# Editing a nanobody against a DUF4258 domain-containing protein

The target is a DUF4258 domain-containing protein from Actinomycetota.

Target sequence: MVLTDHVFDKVRSIDMTLAEFEELLGGGAVIEEAAVDDGVKELVLIIEWTRPLHVVVVVDDIREEERIVTVYEPDKERWSADYKVRKP

Starting nanobody, numbered sequentially: QVQLQESGGGLVQPGGSLRLSCAASGTIFSLNEMGWYRQAPGKERELVASITPLGTTKYAESVEGRFTISRDNVKNTLYLQMNSLKPEDTAMYYCRDERRGSWGQGTQVTVSS

Folding the sequences together gives this model.
């Protein structure tokens, strides 16, 4: 797992340890994916935290690792009730 | 594409043991939570056991103390050791990649005297 300082600070800001983040991400649901130059870009839903989280990752098959691009709480105005589908 | 292949099912007498295996490909196995599920005829598919990337396990109450889930991240293989088998453990057993929502084809376990 590869994190920027910004993402690390974001995870800390929601009282989540890196170990908890790694565990929840591993059990999260991939709800969107797209091919990119250096792997597969995934949007992963984590529902098993105090609030729902979306995590954008790039999974790099060559390096066998994932890079965390961003972490955010999905906006109910922009997402379905289960946070899996974008609203029009 | 994630591929999951279960093996190790069969017919066993009550009190016997079986070890199920699930070989994973098309995914970075070590990053994913994995689970074993089972489905008996006329019943819904239920979680039997799960294991996280760091090795934290959960078990259904009905199997705790008798079944042990484990993983080998070098071989990309998930295991279920089933001891003290009972007729009510008879079911099709499925491996699941929890992050991708992918299922194997299943392996039949039949416990009969």
């Amino acid at each position: 797992m590869v994190l920027t300082d910004h993402v690390f600070d974001k995870v800390r800001s929601i009282d989540m340890t890196l170990a908890e983040f790694e565990e929840l991400l591993g059990g999260g649901a991939v709800i969107e994916e797209a091919a990119v130059d250096d792997g597969v870009k995934e949007l992963v839903l984590i529902i098993e935290w105090t609030r729902p989280l979306h995590v954008v990752v790039v999974v790099d098959d060559i390096r066998e690792e994932e890079r965390i691009v961003t972490v955010y709480e999905p906006d109910k105005e922009r997402w379905s009730a289960d946070y899996k589908v974008r609203k029009p | 594409q994630v591929q999951l292949q279960e093996s190790g099912g069969g017919l066993v007498q009550p009190g016997g043991s079986l070890r199920l295996s699930c070989a994973a490909s098309g995914t970075i196995f070590s990053l994913n939570e994995m689970g074993w599920y089972r489905q008996a005829p006329g019943k819904e598919r239920e979680l039997v056991a799960s294991i996280t990337p760091l090795g934290t396990t959960k078990y259904a109450e009905s199997v705790e103390g008798r079944f042990t889930i484990s993983r080998d991240n070098v071989k990309n293989t998930l295991y279920l050791q089933m001891n003290s088998l009972k007729p009510e453990d008879t079911a099709m057993y499925y491996c699941r990649d929890e992050r991708r929502g992918s299922w194997g084809q299943g392996t039949q376990v039949t416990v009969s005297s």

Every structure here, and the effect of every edit, comes from computational prediction rather than measurement.

## T52Q and T56V

What happens when two CDR2 threonines change through T52Q and T56V? Predicted binding is sharply reduced, and the variant has no reliable pose. In the parent sequence, both threonines hydrogen-bond to E23 on a target helix. Valine lacks the hydroxyl and glutamine holds its polar group farther out, so either edit could upset that pairing.

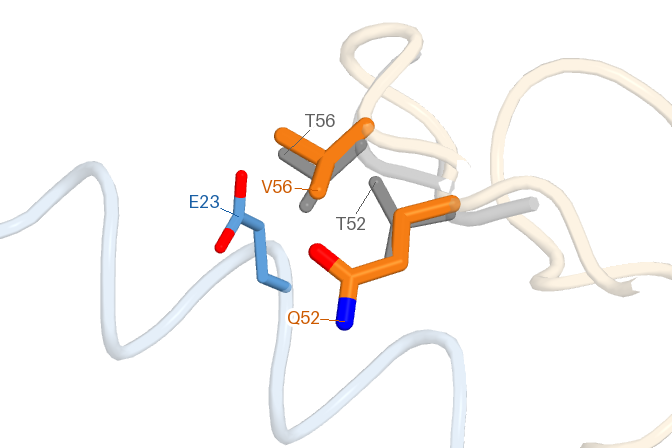
T52Q and T56V beside target E23, with old side chains in gray, new ones in orange and target residues in blue. Here and below, any dashes link polar atoms that lie close in one sampled model; the text counts only contacts that most of the models share.

## I28M and R99S

How does I28M in CDR1 fare with R99S in CDR3? The pair badly underperforms in silico, leaving the placement uncertain. Binder I28 rests against target V59 and E64. Binder R99 lies along target L25 and G26, hydrogen-bonds backbone to backbone with V30, and forms salt bridges with E42 and E66. Serine lacks that reach and charge, though methionine may share the blame.

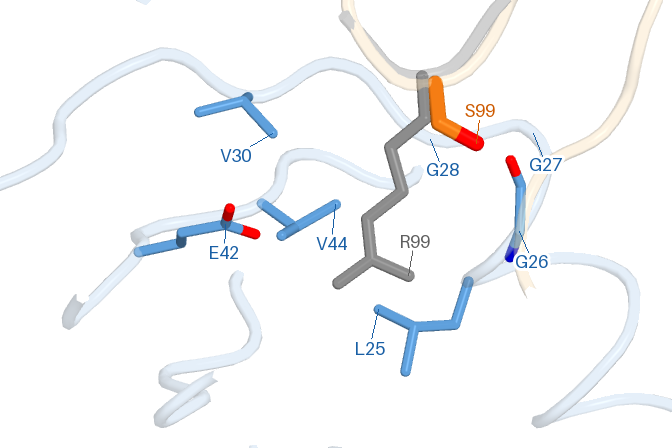
R99S, laid onto the parent's pose, near target L25, G26, V30 and E42.

## R99W

What about R99W alone? Predicted binding falls steeply, with no dependable pose. Tryptophan offers ample packing surface but cannot form salt bridges with target E42 and E66. Bulk is apparently no substitute for arginine's flexible, charged side chain.

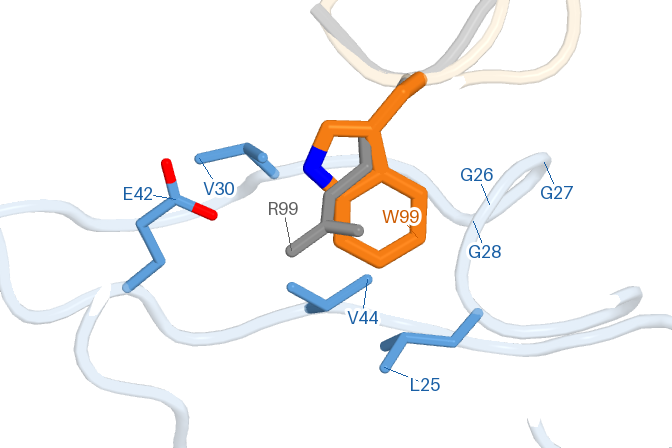
R99W, laid onto the parent's pose, near target L25, G26, V30 and E42.

## E33L

What does E33L do in CDR1? It underperforms by a wide margin in silico and yields no convincing complex. Binder E33 lies against target G27 and makes a backbone hydrogen bond with target G26. Leucine can supply the same backbone groups, so these contacts do not explain the loss.

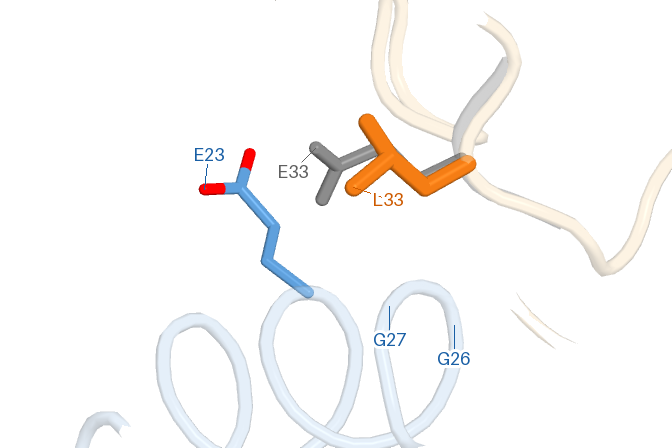
E33L beside target E23, G26 and G27.

## E33Y and T52N

Suppose E33Y is paired with T52N? Predicted binding is greatly reduced, and the pose is unresolved. Tyrosine may crowd the target helix at G26 and G27, while asparagine may fail to reproduce threonine's hydrogen bond to target E23. Their effects cannot be separated.

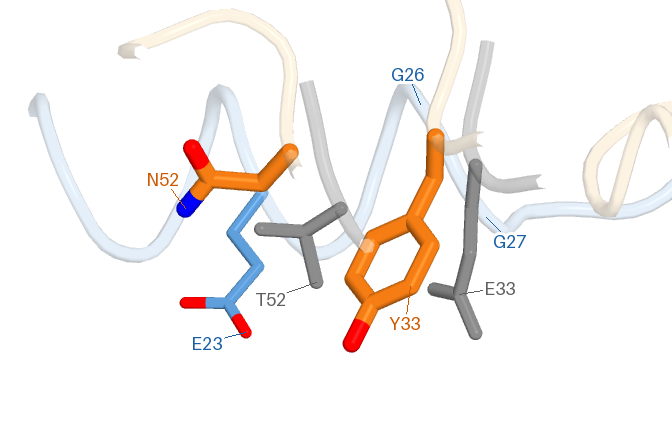
E33Y and T52N near target E23, G26 and G27.

## T56E, R99L and R100L

What follows from combining T56E, R99L and R100L? The variant heavily underperforms in silico, without a trustworthy pose. Like R99, binder R100 forms a salt bridge with target E42, and it also packs against target V30. The leucines remove both positive charges, while E56 puts a negative one near target E23. All three edits plausibly clash with this acidic surface.

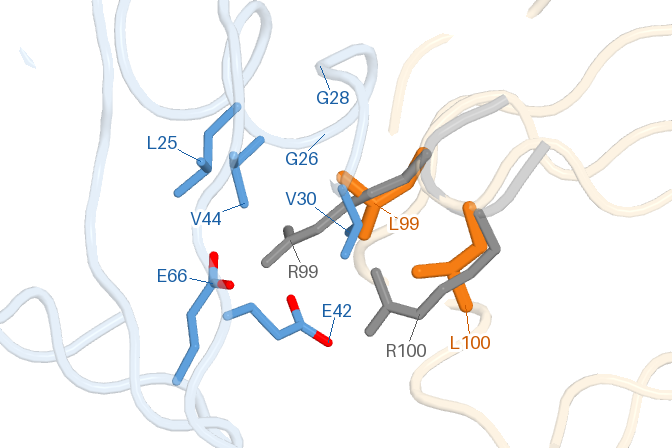
R99L and R100L, laid onto the parent's pose, near target V30, E42 and E66.

## E98I and R99F

How does CDR3 respond to E98I and R99F? Predicted binding drops a long way, and no clear pose emerges. Binder E98 only grazes target G28, so it has little direct contact to lose. Forfeiting R99's salt bridges is the likelier cause, although I98 could also reshape the loop.

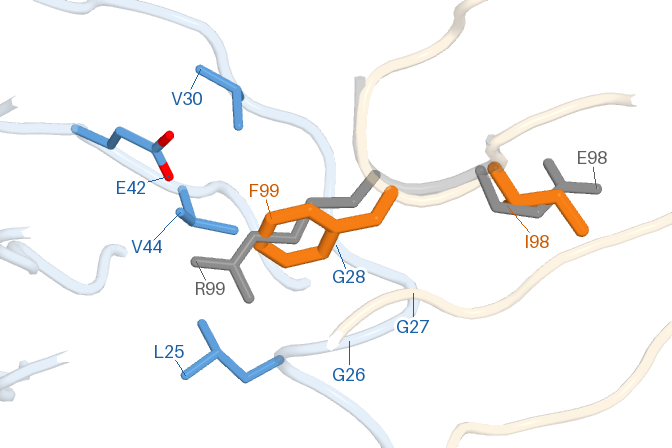
R99F and E98I, laid onto the parent's pose, near target L25, G28, V30 and E42.

## L31Y and E33F

What if CDR1 gains aromatic rings through L31Y and E33F? This variant also underperforms severely in silico and lacks a settled pose. In the parent, binder L31 packs against target E66, while E33 meets the target's helical glycines. A ring may fit poorly so close to that backbone, but neither edit is tested alone.

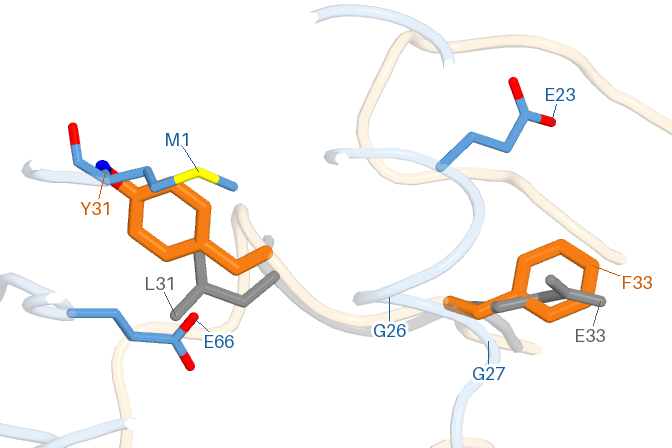
L31Y and E33F near target M1, G26, G27 and E66.

## E33D, T52L and P53S

Where do E33D, T52L and P53S lead? Predicted binding is much reduced, with no credible placement. Binder L52 cannot offer a side-chain hydrogen bond to target E23. Binder P53 only brushes target E23 and G26, but replacing it may loosen CDR2. The shorter acid at position 33 could also contribute.

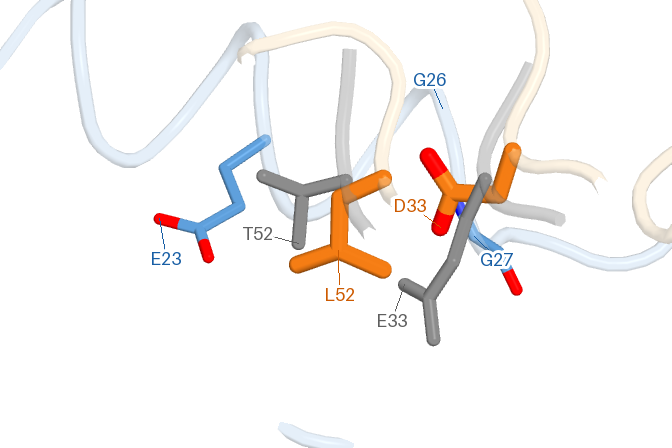
E33D and T52L near target E23, G26 and G27.

## N32T

What comes of N32T in CDR1? Predicted binding is greatly improved, and this variant becomes the parent sequence. Both asparagine and threonine make only glancing contact with target G26, so direct contacts do not account for the gain. Threonine's branched side chain may help shape the loop.

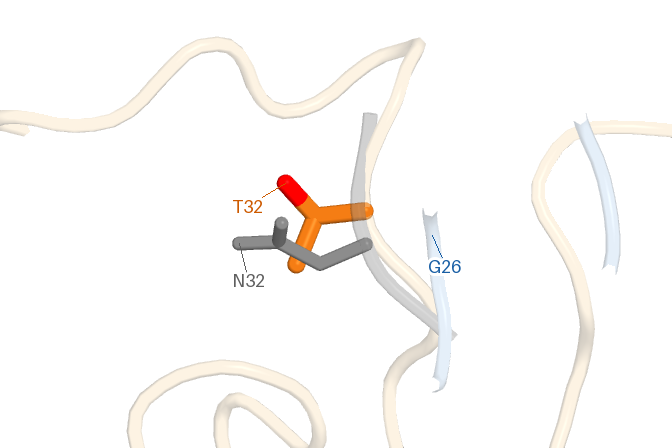
N32T beside target G26.

## S30K and L31Y

With T32 in place, what do S30K and L31Y do? Together they outperform the parent in silico, and both are carried forward. Where L31 packed against target E66, Y31 also reaches target E65 and M1, hydrogen-bonding to the latter's backbone. Binder K30 just reaches target E64, whereas serine had no steady contact. Elsewhere, binder P53 settles against target E23, and I28 loses touch with target D61. Tyrosine's ring and hydroxyl could explain the gain, as could lysine's charge.

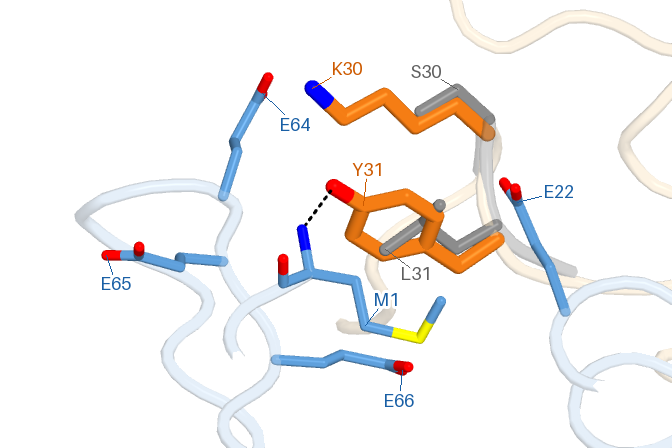
L31Y and S30K near target M1, E22, E64, E65 and E66.

## Y31F and R99K

How do the conservative edits Y31F and R99K fare? Predicted binding is sharply reduced, and the pose shifts. Binder F31 packs along target E64, E65 and E66 but loses M1, having no hydroxyl for that hydrogen bond. Binder K99 keeps the backbone bond to target V30 and the salt bridge with E66, but loses E42 and L25. Binder I28 and P53 also shed contacts. Arginine's broad charged tip may span the two glutamates better than lysine's, though either edit could drive the loss.

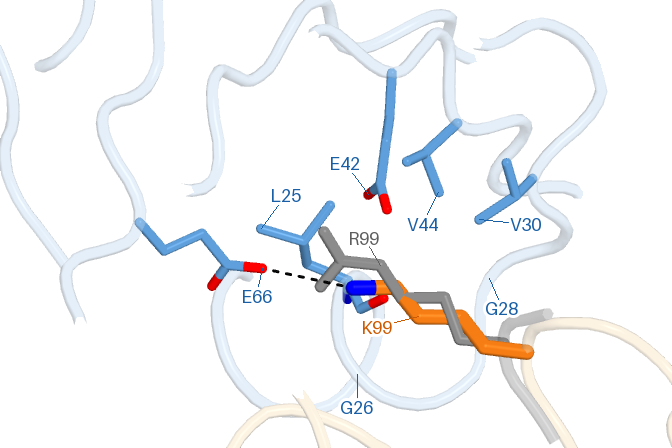
R99K near target L25, V30, E42 and E66.

## I28P, E33H and T56I

What is the effect of I28P, E33H and T56I? The trio underperforms substantially in silico. Binder P28 keeps target V59 and E64 but loses E65. Binder H33 preserves the backbone bond to target G26, and position 56 only skims target E23 before and after. Binder K30 and N76 gain hydrogen bonds to target E64, while P53 loses its packing on target E23 and L54 its packing on A19. A looser CDR2 grip on the helix may outweigh the new bonds.

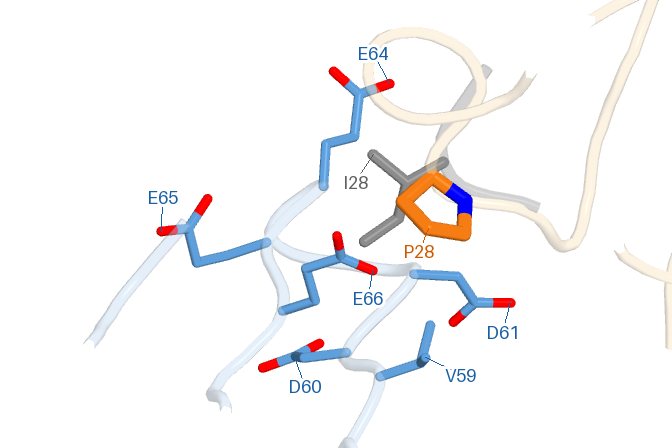
I28P near target V59, D61, E64 and E65.

## F29V, E33L and T52S

What happens when E33L returns alongside F29V and T52S? Predicted binding is improved, and all three edits enter the parent sequence. Binder L33 keeps glutamate's contacts with target G26 and G27, S52 retains the hydrogen bond to target E23, and position 29 still has no steady contact. Binder Y31 and P53 now pack against target E22, and the binder's own G26 gains a backbone hydrogen bond to target D61. Smaller side chains may let the loops settle differently, but no single edit earns the credit. Since E33L alone fared so poorly earlier, its effect seems to depend on the surrounding sequence.

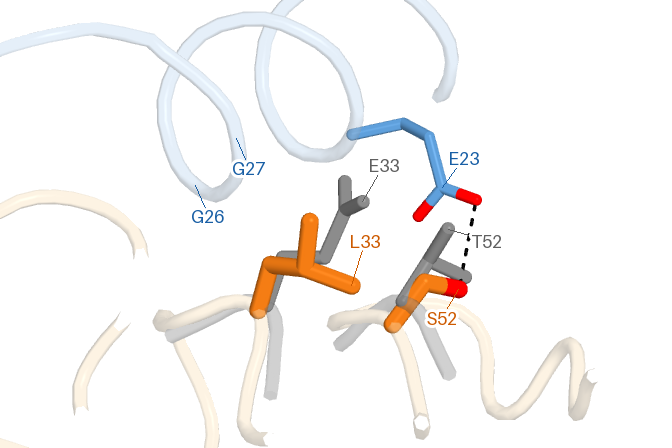
E33L and T52S near target E23, G26 and G27.

## P53Y

What does P53Y do in CDR2? It underperforms markedly in silico. Proline nestles against target E22, E23 and G26, whereas tyrosine keeps only E22. Binder G26 loses its bond to target D61 and Y31 loses target E22, although K30 gains a hydrogen bond to the backbone of target E64. Compact, rigid proline seems to fit this helix face better.

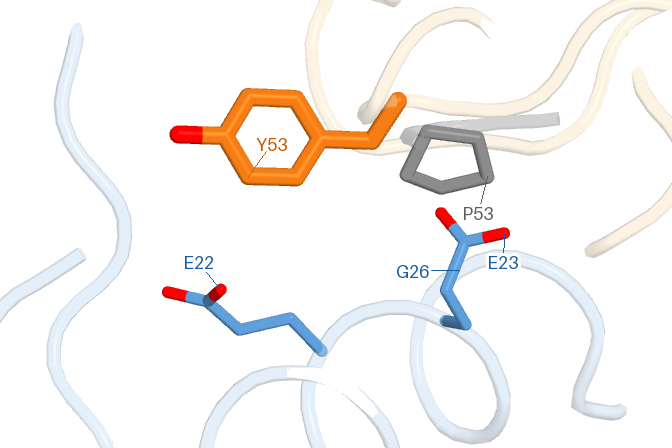
P53Y near target E22, E23 and G26.

## I28L

And the isomer swap I28L? Predicted binding is essentially unchanged, so the parent keeps isoleucine. Leucine retains target V59, E64 and E65 but loses D61, while binder K30 and T56 gain hydrogen bonds to the target's E64 backbone and E23, respectively. Either branched hydrophobe appears to suit this patch.

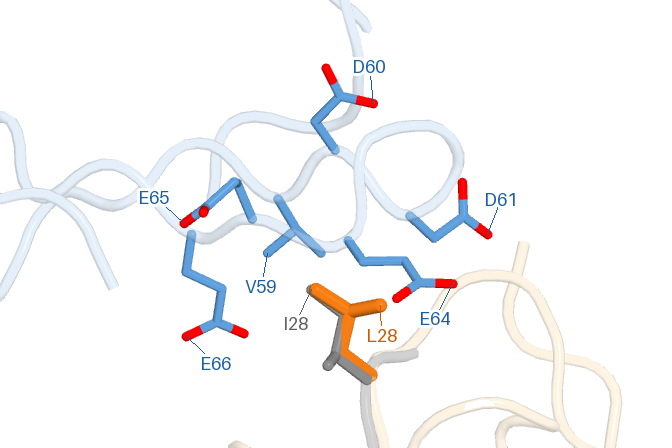
I28L near target V59, D61, E64 and E65.

## G26Y, I28S and S52P

What results from the binder edits G26Y, I28S and S52P? Predicted binding is far weaker. Binder Y26 packs against target D61 in place of glycine's backbone hydrogen bond, and S28 holds none of isoleucine's contacts. Binder P52 touches target E23 but cannot hydrogen-bond to it. Binder P53, L54 and R99 also lose some packing, though R99 gains target G28. The damage may be spread across the loops.

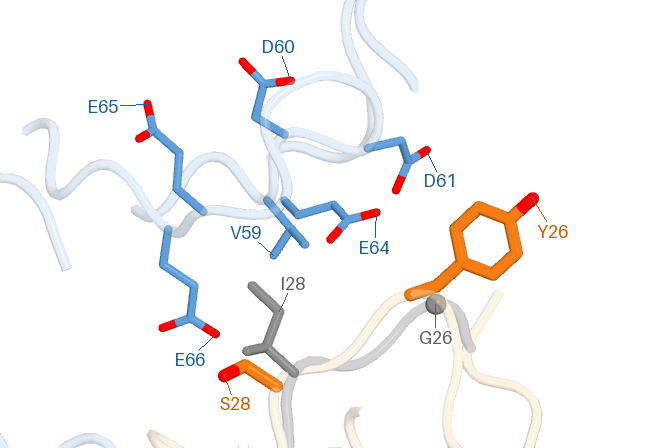
I28S and G26Y near target V59, D61, E64 and E65.

## What this target wants from a binder

The best design carries F29V, S30K, L31Y, N32T, E33L and T52S. It far outperforms the starting nanobody in silico, and its interface is predicted with confidence.

Final sequence: QVQLQESGGGLVQPGGSLRLSCAASGTIVKYTLMGWYRQAPGKERELVASISPLGTTKYAESVEGRFTISRDNVKNTLYLQMNSLKPEDTAMYYCRDERRGSWGQGTQVTVSS

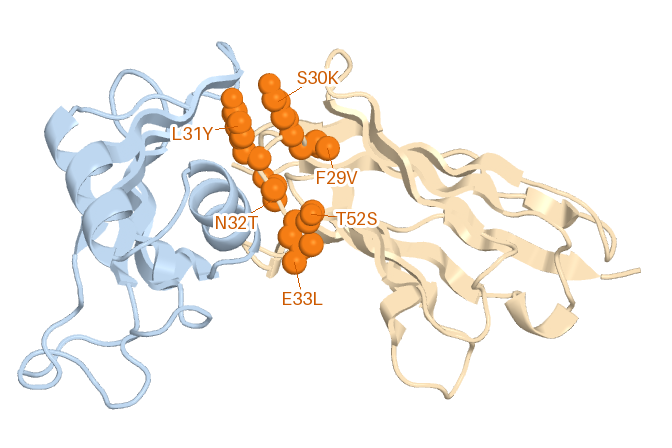
The final complex, with the target in pale blue, the binder in pale orange and side chains that differ from the start as orange spheres.

In CDR3, the predictions favor arginines at 99 and 100, facing target E42 and E66 and packing against V30. Every variant that replaces R99 does much worse, even the one with lysine.

In CDR1, they favor glycine at 26 beside target D61, isoleucine or leucine at 28 against target V59, and tyrosine at 31 to reach the backbone of target M1. T32 gives the only gain traced to a single edit, despite scant contact. Position 33 meets target G26 through its backbone, and leucine suits it only in some sequences. V29 and K30 accompany gains but are never tested alone.

In CDR2, they favor a small hydroxyl side chain at 52 for target E23, proline at 53, and L54 against target A19 and E23.

The changes to avoid, on these predictions, are removing CDR3's positive charge, placing a large ring at 53 and, less certainly, placing a ring at 33 or losing the hydroxyl at 31 or 52.